The binder covers a mostly helical surface of a DUF2267 domain-containing protein from Alphaproteobacteria, where tryptophans and aliphatic side chains lie among charged residues. The binder is a nanobody, numbered sequentially along its chain, as is the target. All structures and changes in binding here are computed rather than measured.

Target sequence: MASTGLDVWDKTIQTTNAWLMDVMEETGADRRLAWHALGAVLRTMRDRIPAELAAHLGAQLPLLVRGAFYDQHRPSRRPEDYRSLGEFQERVAAQMRDAKPVDTRLAILGVFQTLERHVEPGQLDKVVDALPFEVRALWPSRADGDRETARGEATRGV

Starting nanobody: QWQLVESGGGLVQAGGSLRLSCTASGFSLSIWATGWYRQTAGNEREWVAFIIIGGSTYYADSVKGRFTISRDNAKNTVYLQMNSLKPEDTAVYYCATAIFTEEELSTYWGQGTPVTVSS

A model of the two together, with the target as the first chain:
């Protein structure tokens, strides 16, 4: 029954490359740098959100990406308490110290857009809501900042 | 010069054990995924087991409970401990790693090590 056209190994390589292409398109990074960015952003999120949400997010990741998500995980019971975008960016940058230089903000945005394309929206909303306010504001779905117009215009579509 | 070198194959009686090794030179195995495939004459390669970054392991149903994959980062080596071997485990065993080659995430293959399990 478990026989497919792609085995588990080939499938995770294929899906990981698809996620990396999405990060590359947003950031202009090469694939190796996109891999580092993906892992760094995911691990920084992992460490801030409740363990149940981290487990649910992890379950939706391609296996290679999931490995990076759980890499270096310490069996800590408490989430980290960072609150600002600067603190989030600093943690991401620290994990990318040995990679080629990249704009950390662009790396974060590229990974966030990739997650929005691939992770179930309801589950992702819960994860995003558990992040600090300044980090939530970077998410593409939360950054559609066109003001709601008056009632008549508010129904014009957006 | 990049190489994956398998070793530890040979002839063994059914019920016996073998330990395969896959050692990389020229690159590190610790940051990606490495695993084992096997192939009998006339058939496609069959996935056996792999270990990914962070240490999680995965096994084909046919070997689960009998085979154990592990990694020794200091030796840049991945092992496949094969216990309770059966004649149907007879195959050439290939080490494979998911790694960037020429800026593409793809599979890099070893040369293979033959395993024969006699009844």
């Amino acid at each position: 029954m478990a026989s497919t056209g792609l085995d588990v190994w080939d499938k995770t390589i294929q899906t990981t490359n698809a996620w990396l292409m999405d990060v590359m398109e947003e950031t202009g990074a090469d694939r190796r740098l996109a891999w580092h960015a993906l892992g760094a952003v995911l691990r920084t999120m992992r460490d801030r959100i409740p363990a149940e949400l981290a487990a649910h997010l992890g379950a939706q990741l391609p296996l290679l990406v999931r490995g990076a998500f759980y890499d270096q995980h310490r069996p800590s019971r408490r989430p980290e308490d960072y609150r600002s975008l600067g603190e989030f960016q600093e943690r991401v940058a620290a994990q990318m110290r040995d990679a080629k230089p990249v704009d950390t903000r662009l790396a974060i945005l590229g990974v966030f857009q990739t997650l929005e394309r691939h992770v179930e929206p309801g589950q992702l909303d819960k994860v995003v809501d558990a992040l600090p306010f300044e980090v939530r504001a970077l998410w593409p779905s939360r950054a559609d900042g066109d003001r709601e117009t008056a009632r008549g215009e508010a129904t014009r579509g957006v | 010069q990049w190489q994956l070198v398998e070793s530890g194959g040979g002839l063994v009686q059914a019920g016996g054990s073998l330990r395969l090794s896959c050692t990389a030179s020229g690159f590190s195995l610790s940051i990606w995924a490495t695993g084992w495939y096997r192939q009998t004459a006339g058939n496609e390669r069959e996935w056996v087991a792999f270990i990914i970054i962070g240490g999680s392991t995965y096994y084909a149903d046919s070997v689960k409970g009998r085979f154990t994959i592990s990694r020794d980062n200091a030796k840049n080596t991945v092992y496949l401990q094969m216990n309770s071997l059966k004649p149907e485990d007879t195959a050439v065993y290939y080490c494979a790693t998911a790694i960037f080659t020429e800026e593409e995430l793809s599979t890099y293959w070893g040369q293979g090590t033959p395993v024969t399990v006699s009844s």

Each design mutates the incumbent, the best nanobody so far.

What does A33V/Y58W/F100D/T107Y do? Binder A33 and T107 touch target W9, T107 with a hydrogen bond. Binder Y58 meets target L63, and F100 lies against target L20, R31, R32 and W35.

Prediction: Computed binding goes down sharply, and no reliable pose emerges. Putting a charge in place of the F100 ring may contribute, but the mutations cannot be separated.

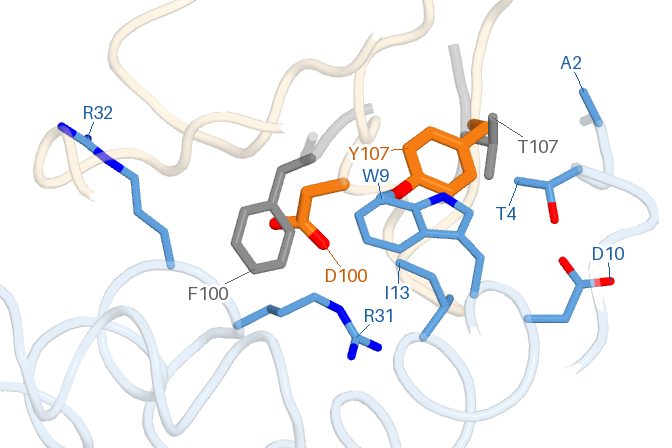
T107Y and F100D near target W9, I13, R31 and R32, with old side chains gray, new ones orange and target residues blue. Here and below, any dashes link polar atoms that lie close in one sampled model; a bond that most other predictions lack is treated as absent in the text.

How does I52M/I53V/L105F fare? In CDR2, I52 touches target L64 and G67, and I53 target G67, A68 and D71. In CDR3, L105 meets target T16 and makes a backbone hydrogen bond to target N17.

Prediction: It is far inferior by the score. The nanobody relocates, with M52 and V53 by target E26 and F105 by target M96, so these contacts say little about the original site.

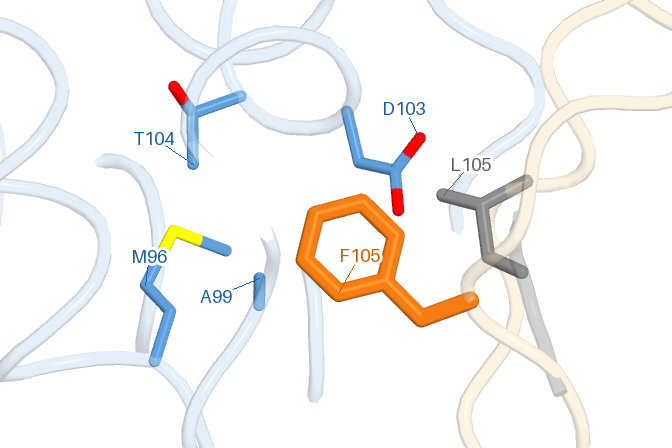
L105F with target M96, A99, D103 and T104, the two binders overlaid.

What follows from I52L/I53Y/Y58P? The original CDR2 residues together cover target L63, L64, G67, A68 and D71.

Prediction: The effect is strongly negative, with no convincing placement. Proline may distort the backbone, or tyrosine may crowd the target helix.

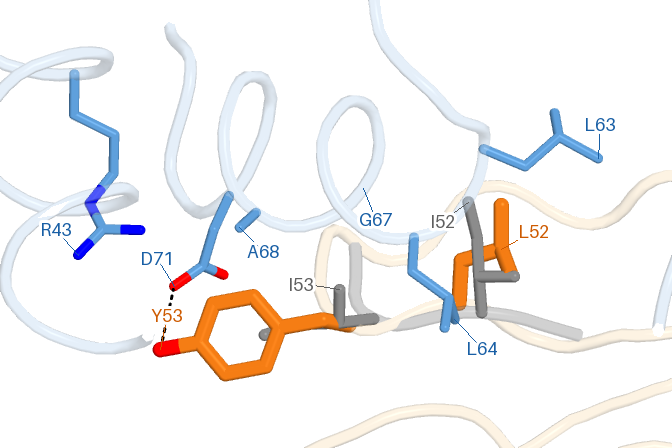
I53Y and I52L near target L64, G67, A68 and D71.

What about A96M, at the base of CDR3, where alanine only grazes target W9?

Prediction: Computed binding goes down. Methionine rests against target W9, and binder R45 and W109 gain contact with target M1. These added contacts do not explain the decline.

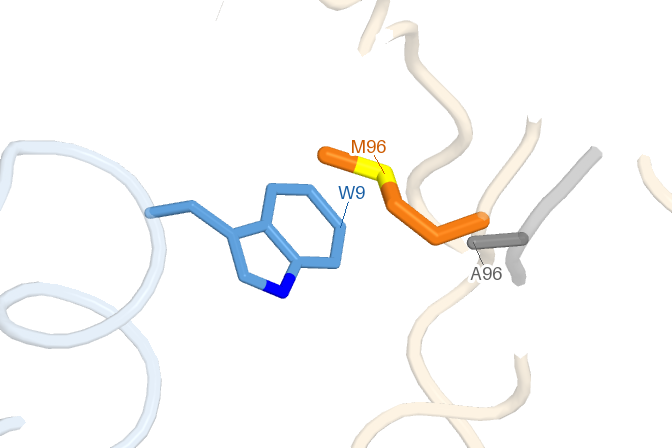
A96M beside target W9.

How does T34M/G54K/E103H compare? Binder T34 skims target W9, and G54 skims target G67 and D71. Binder E103 sits near the like-charged target D30 and makes a backbone hydrogen bond to target R31.

Prediction: The set is expected to diminish binding greatly, and its pose is uncertain. Lysine may fit poorly where CDR2 has a glycine.

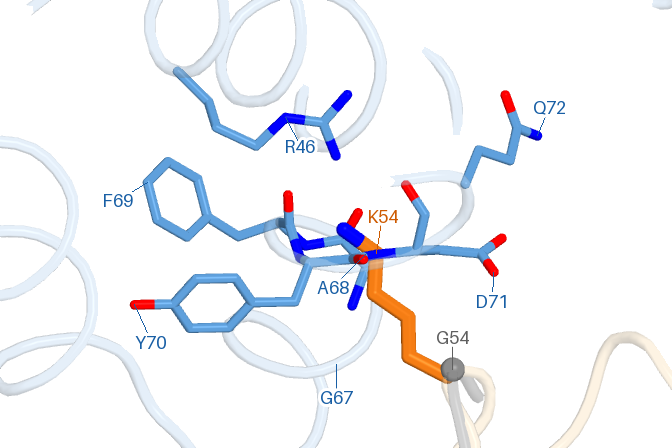
G54K overlaid on the incumbent's pose, near target G67, Y70 and D71.

What happens with T34D/E103A/S106E/T107V? Binder T34 and S106 brush target W9 and I13 respectively, while E103 and T107 hydrogen-bond to target R31 and W9.

Prediction: Computed binding drops steeply, without a dependable pose. Valine lacks the threonine hydroxyl, and new acids near hydrophobic target residues could also be costly.

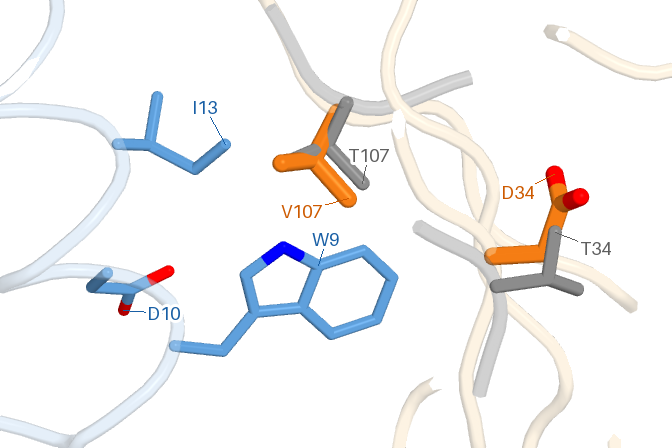
T107V and T34D near target W9, D10 and I13.

What does F50Y do, in a CDR2 position whose ring lies against target V8 and W9?

Prediction: This mutation alone has a large negative effect, leaving the nanobody's position unresolved. The added hydroxyl probably lacks room or a polar partner in this hydrophobic contact.

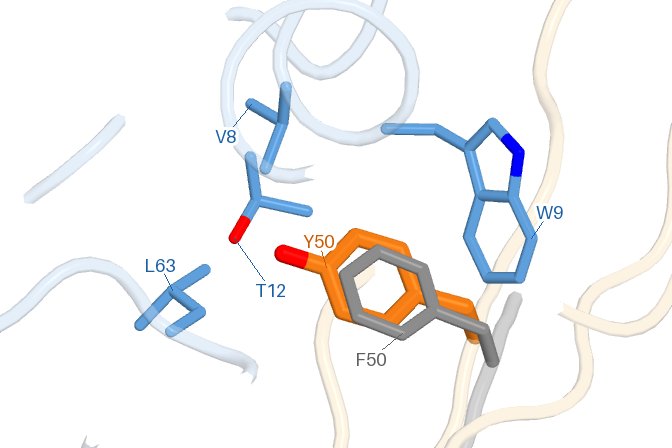
F50Y among target V8, W9, T12 and L63.

Where does I53V/T97V/A98Q rank? Binder I53 covers target G67, A68 and D71, T97 grazes target W9, and A98 nestles against target W9 and I13.

Prediction: By the score it is far inferior, and no pose is trustworthy. Glutamine may be too large and polar for the space alanine occupies.

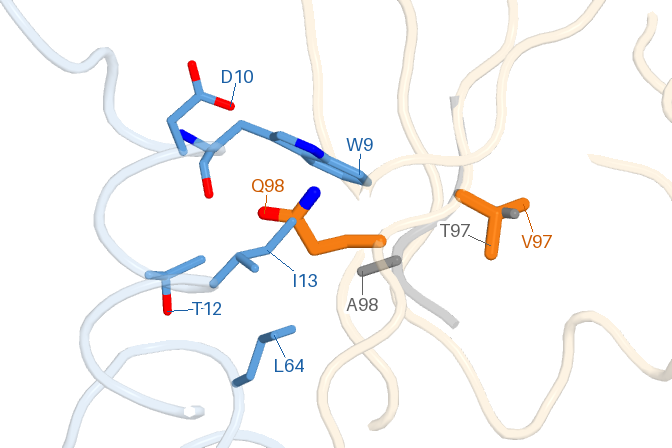
A98Q and T97V overlaid on the incumbent's pose, near target W9 and I13.

What comes of E104L, where the CDR3 glutamate has only marginal contact with target R31?

Prediction: Computed binding goes up, and this design becomes the incumbent. Leucine reaches target N17, M21 and M24, while binder T101 gains a backbone hydrogen bond to target R31 and binder I53 loses target D71. The likely benefit is a nonpolar side chain against the methionines in place of a little-used charge.

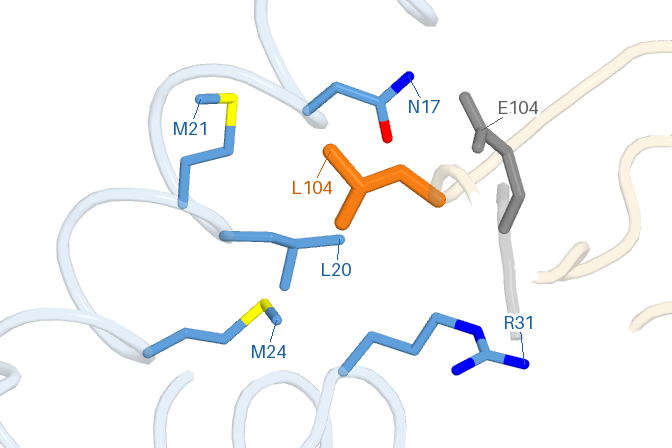
E104L near target N17, M21, M24 and R31.

With E104L carried forward, what does G54R do? The binder's glycine lightly touches target G67 and D71.

Prediction: It is expected to diminish binding severely, with no settled pose. Together with the G54K design, this suggests that long, positive side chains suit this spot poorly.

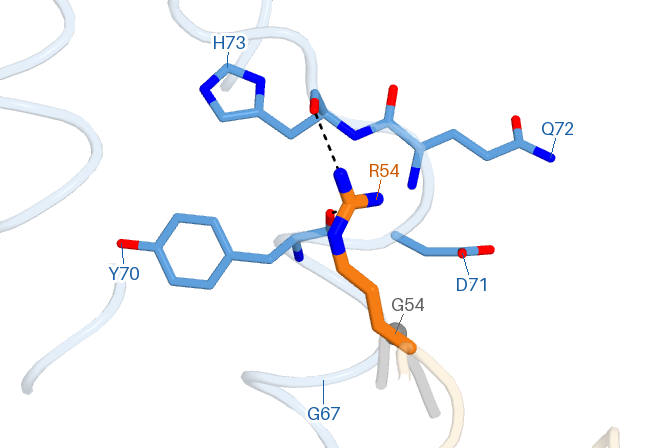
G54R near target G67, Y70 and D71.

How does W32Y/E102D/T107M perform? Binder W32 rests on target W35, E102 brushes target R31, and T107 hydrogen-bonds to target W9.

Prediction: The effect is strongly negative. Y32 only skims target R32, D102 has no stable contact, and M107 meets target I13. Binder Y37 also loses its hydrogen bond to target D7. Loosening the hold on both target tryptophans is a plausible cause.

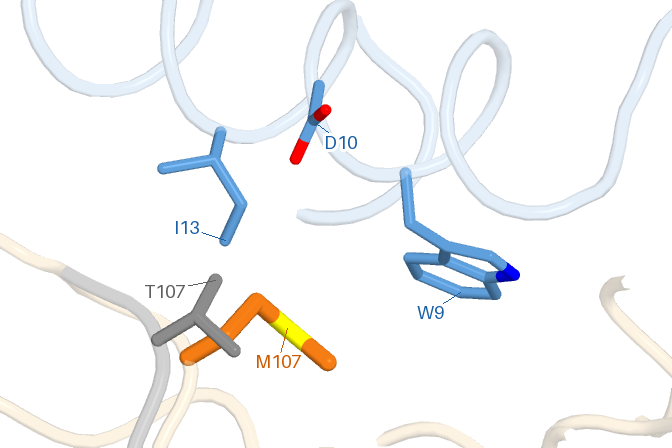
T107M near target W9, D10 and I13.

What about W32Y/F100D/L105Q? Binder W32 and F100 both touch target W35, F100 also meets target L20, R31 and R32, and L105 contacts target T16 and N17.

Prediction: Computed binding goes far down, and the complex cannot be modelled confidently. All three replacements are more polar, probably eroding the hydrophobic contact.

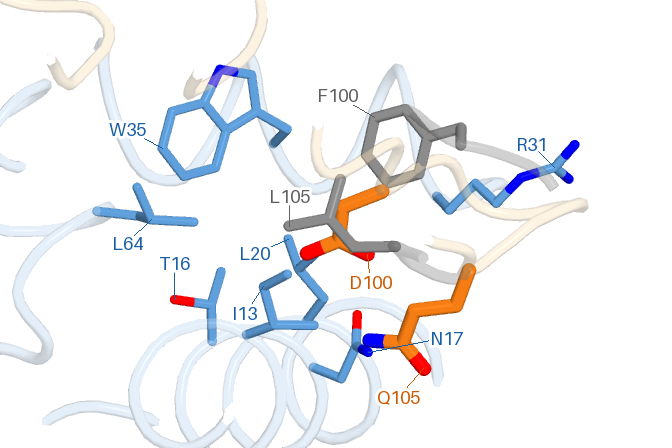
F100D and L105Q overlaid on the incumbent's pose, near target T16, L20 and W35.

What does G54N/Y58R/L105F bring? Binder G54 grazes target G67 and D71, Y58 lies on target L63, and L105 meets target T16 and N17.

Prediction: Computed binding is essentially unchanged, so the incumbent stays. N54 touches target Y70, and F105 adds target I13, L20, W35 and L64. R58 keeps target L63 but approaches the positive target R66, and binder I52 loses target L64. Gains and penalties may cancel.

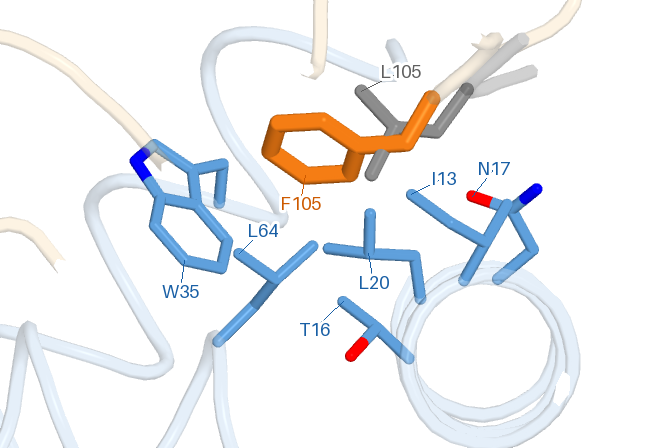
L105F among target I13, T16, L20, W35 and L64.

How does I31E/W32L/T34S/Y58H compare? In CDR1, I31 brushes target W35, W32 rests on it, and T34 skims target W9. Binder Y58 touches target L63.

Prediction: It is superior by the score and becomes the incumbent. Each mutated position keeps its partner. Binder F50 and I52 gain target L63 and I53 regains target D71, while binder T101 loses its hydrogen bond and L104 loses target M21. Smaller side chains may let CDR2 settle differently, but no single mutation can be credited.

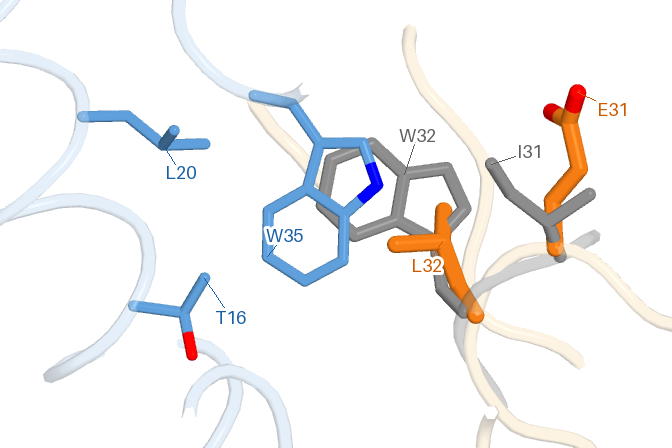
W32L and I31E near target T16, L20 and W35.

On that background, what does I53R/T101I/E103D do? Binder I53 now touches target W35, G67, A68 and D71, T101 has no lasting contact, and E103 makes a backbone hydrogen bond to target R31.

Prediction: The trio is expected to boost binding and is carried forward. R53 forms a salt bridge with target D71, D103 adds a hydrogen bond to the backbone of target R31, and I101 has no steady partner. The new polar contacts may outweigh repulsion from target R43 near R53 and target D30 near D103.

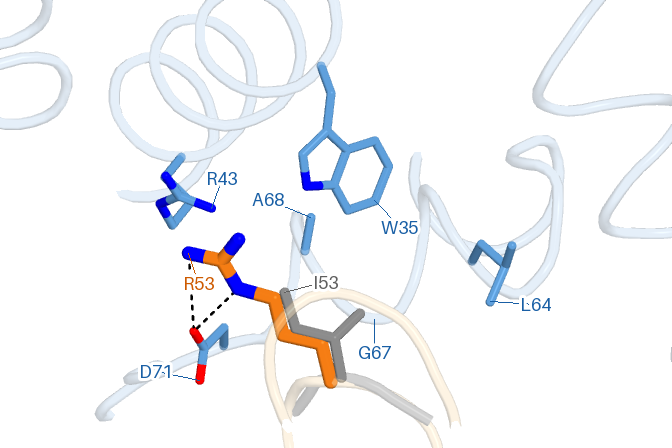
I53R near target R43, G67, A68 and D71.

What follows from G54R/T97I/F100S? Binder G54 grazes target G67 and D71, T97 brushes target W9, and F100 contacts target L20, R31, R32 and W35.

Prediction: Computed binding falls sharply, with no credible pose, and the incumbent stands. G54R is already unfavorable alone, and losing the F100 ring probably adds to the cost.

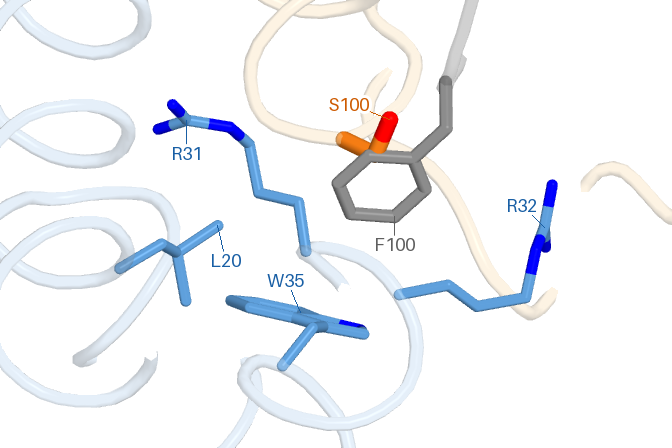
F100S overlaid on the incumbent's pose, near target L20, R31, R32 and W35.

The best design overall carries I31E/W32L/T34S/I53R/Y58H/T101I/E103D/E104L. It is far superior to the start by the score, and its interface is confidently modelled.

Final sequence: QWQLVESGGGLVQAGGSLRLSCTASGFSLSELASGWYRQTAGNEREWVAFIIRGGSTHYADSVKGRFTISRDNAKNTVYLQMNSLKPEDTAVYYCATAIFIEDLLSTYWGQGTPVTVSS

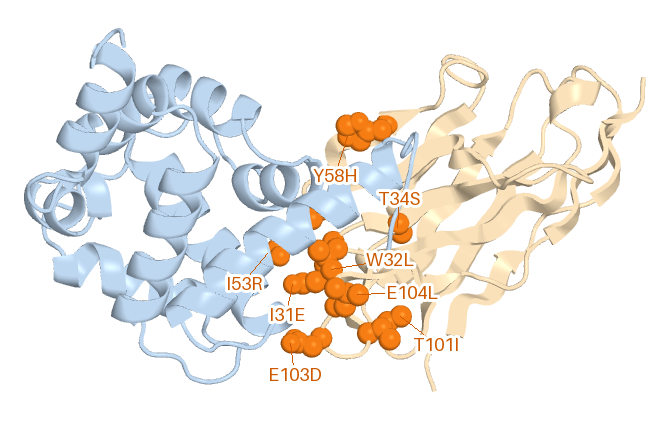
The whole final complex, with the target pale blue, the binder pale orange and side chains that differ from the start as orange spheres.

The predictions favor a binder that fits closely around both target tryptophans. Target D7, V8 and W9 are met by the binder's aromatic Y37, W47 and F50, small A33 and A98, and hydrogen-bonding T107. Target W35 is met by hydrophobic L32 and F100 and, in the final model, a hydrogen bond from binder E31. Nonpolar side chains at binder 104 and 105 suit the helix around target N17, with E104L the only gain isolated by a single mutation. Binder R53 facing target D71 and D103 facing target R31 are favored as part of a set.

The predictions argue directly against tyrosine at binder 50, arginine at 54 and methionine at 96. Less directly, since the evidence comes from combined mutations, they favor avoiding small polar residues at 100, a larger residue at 98 and loss of the threonine at 107.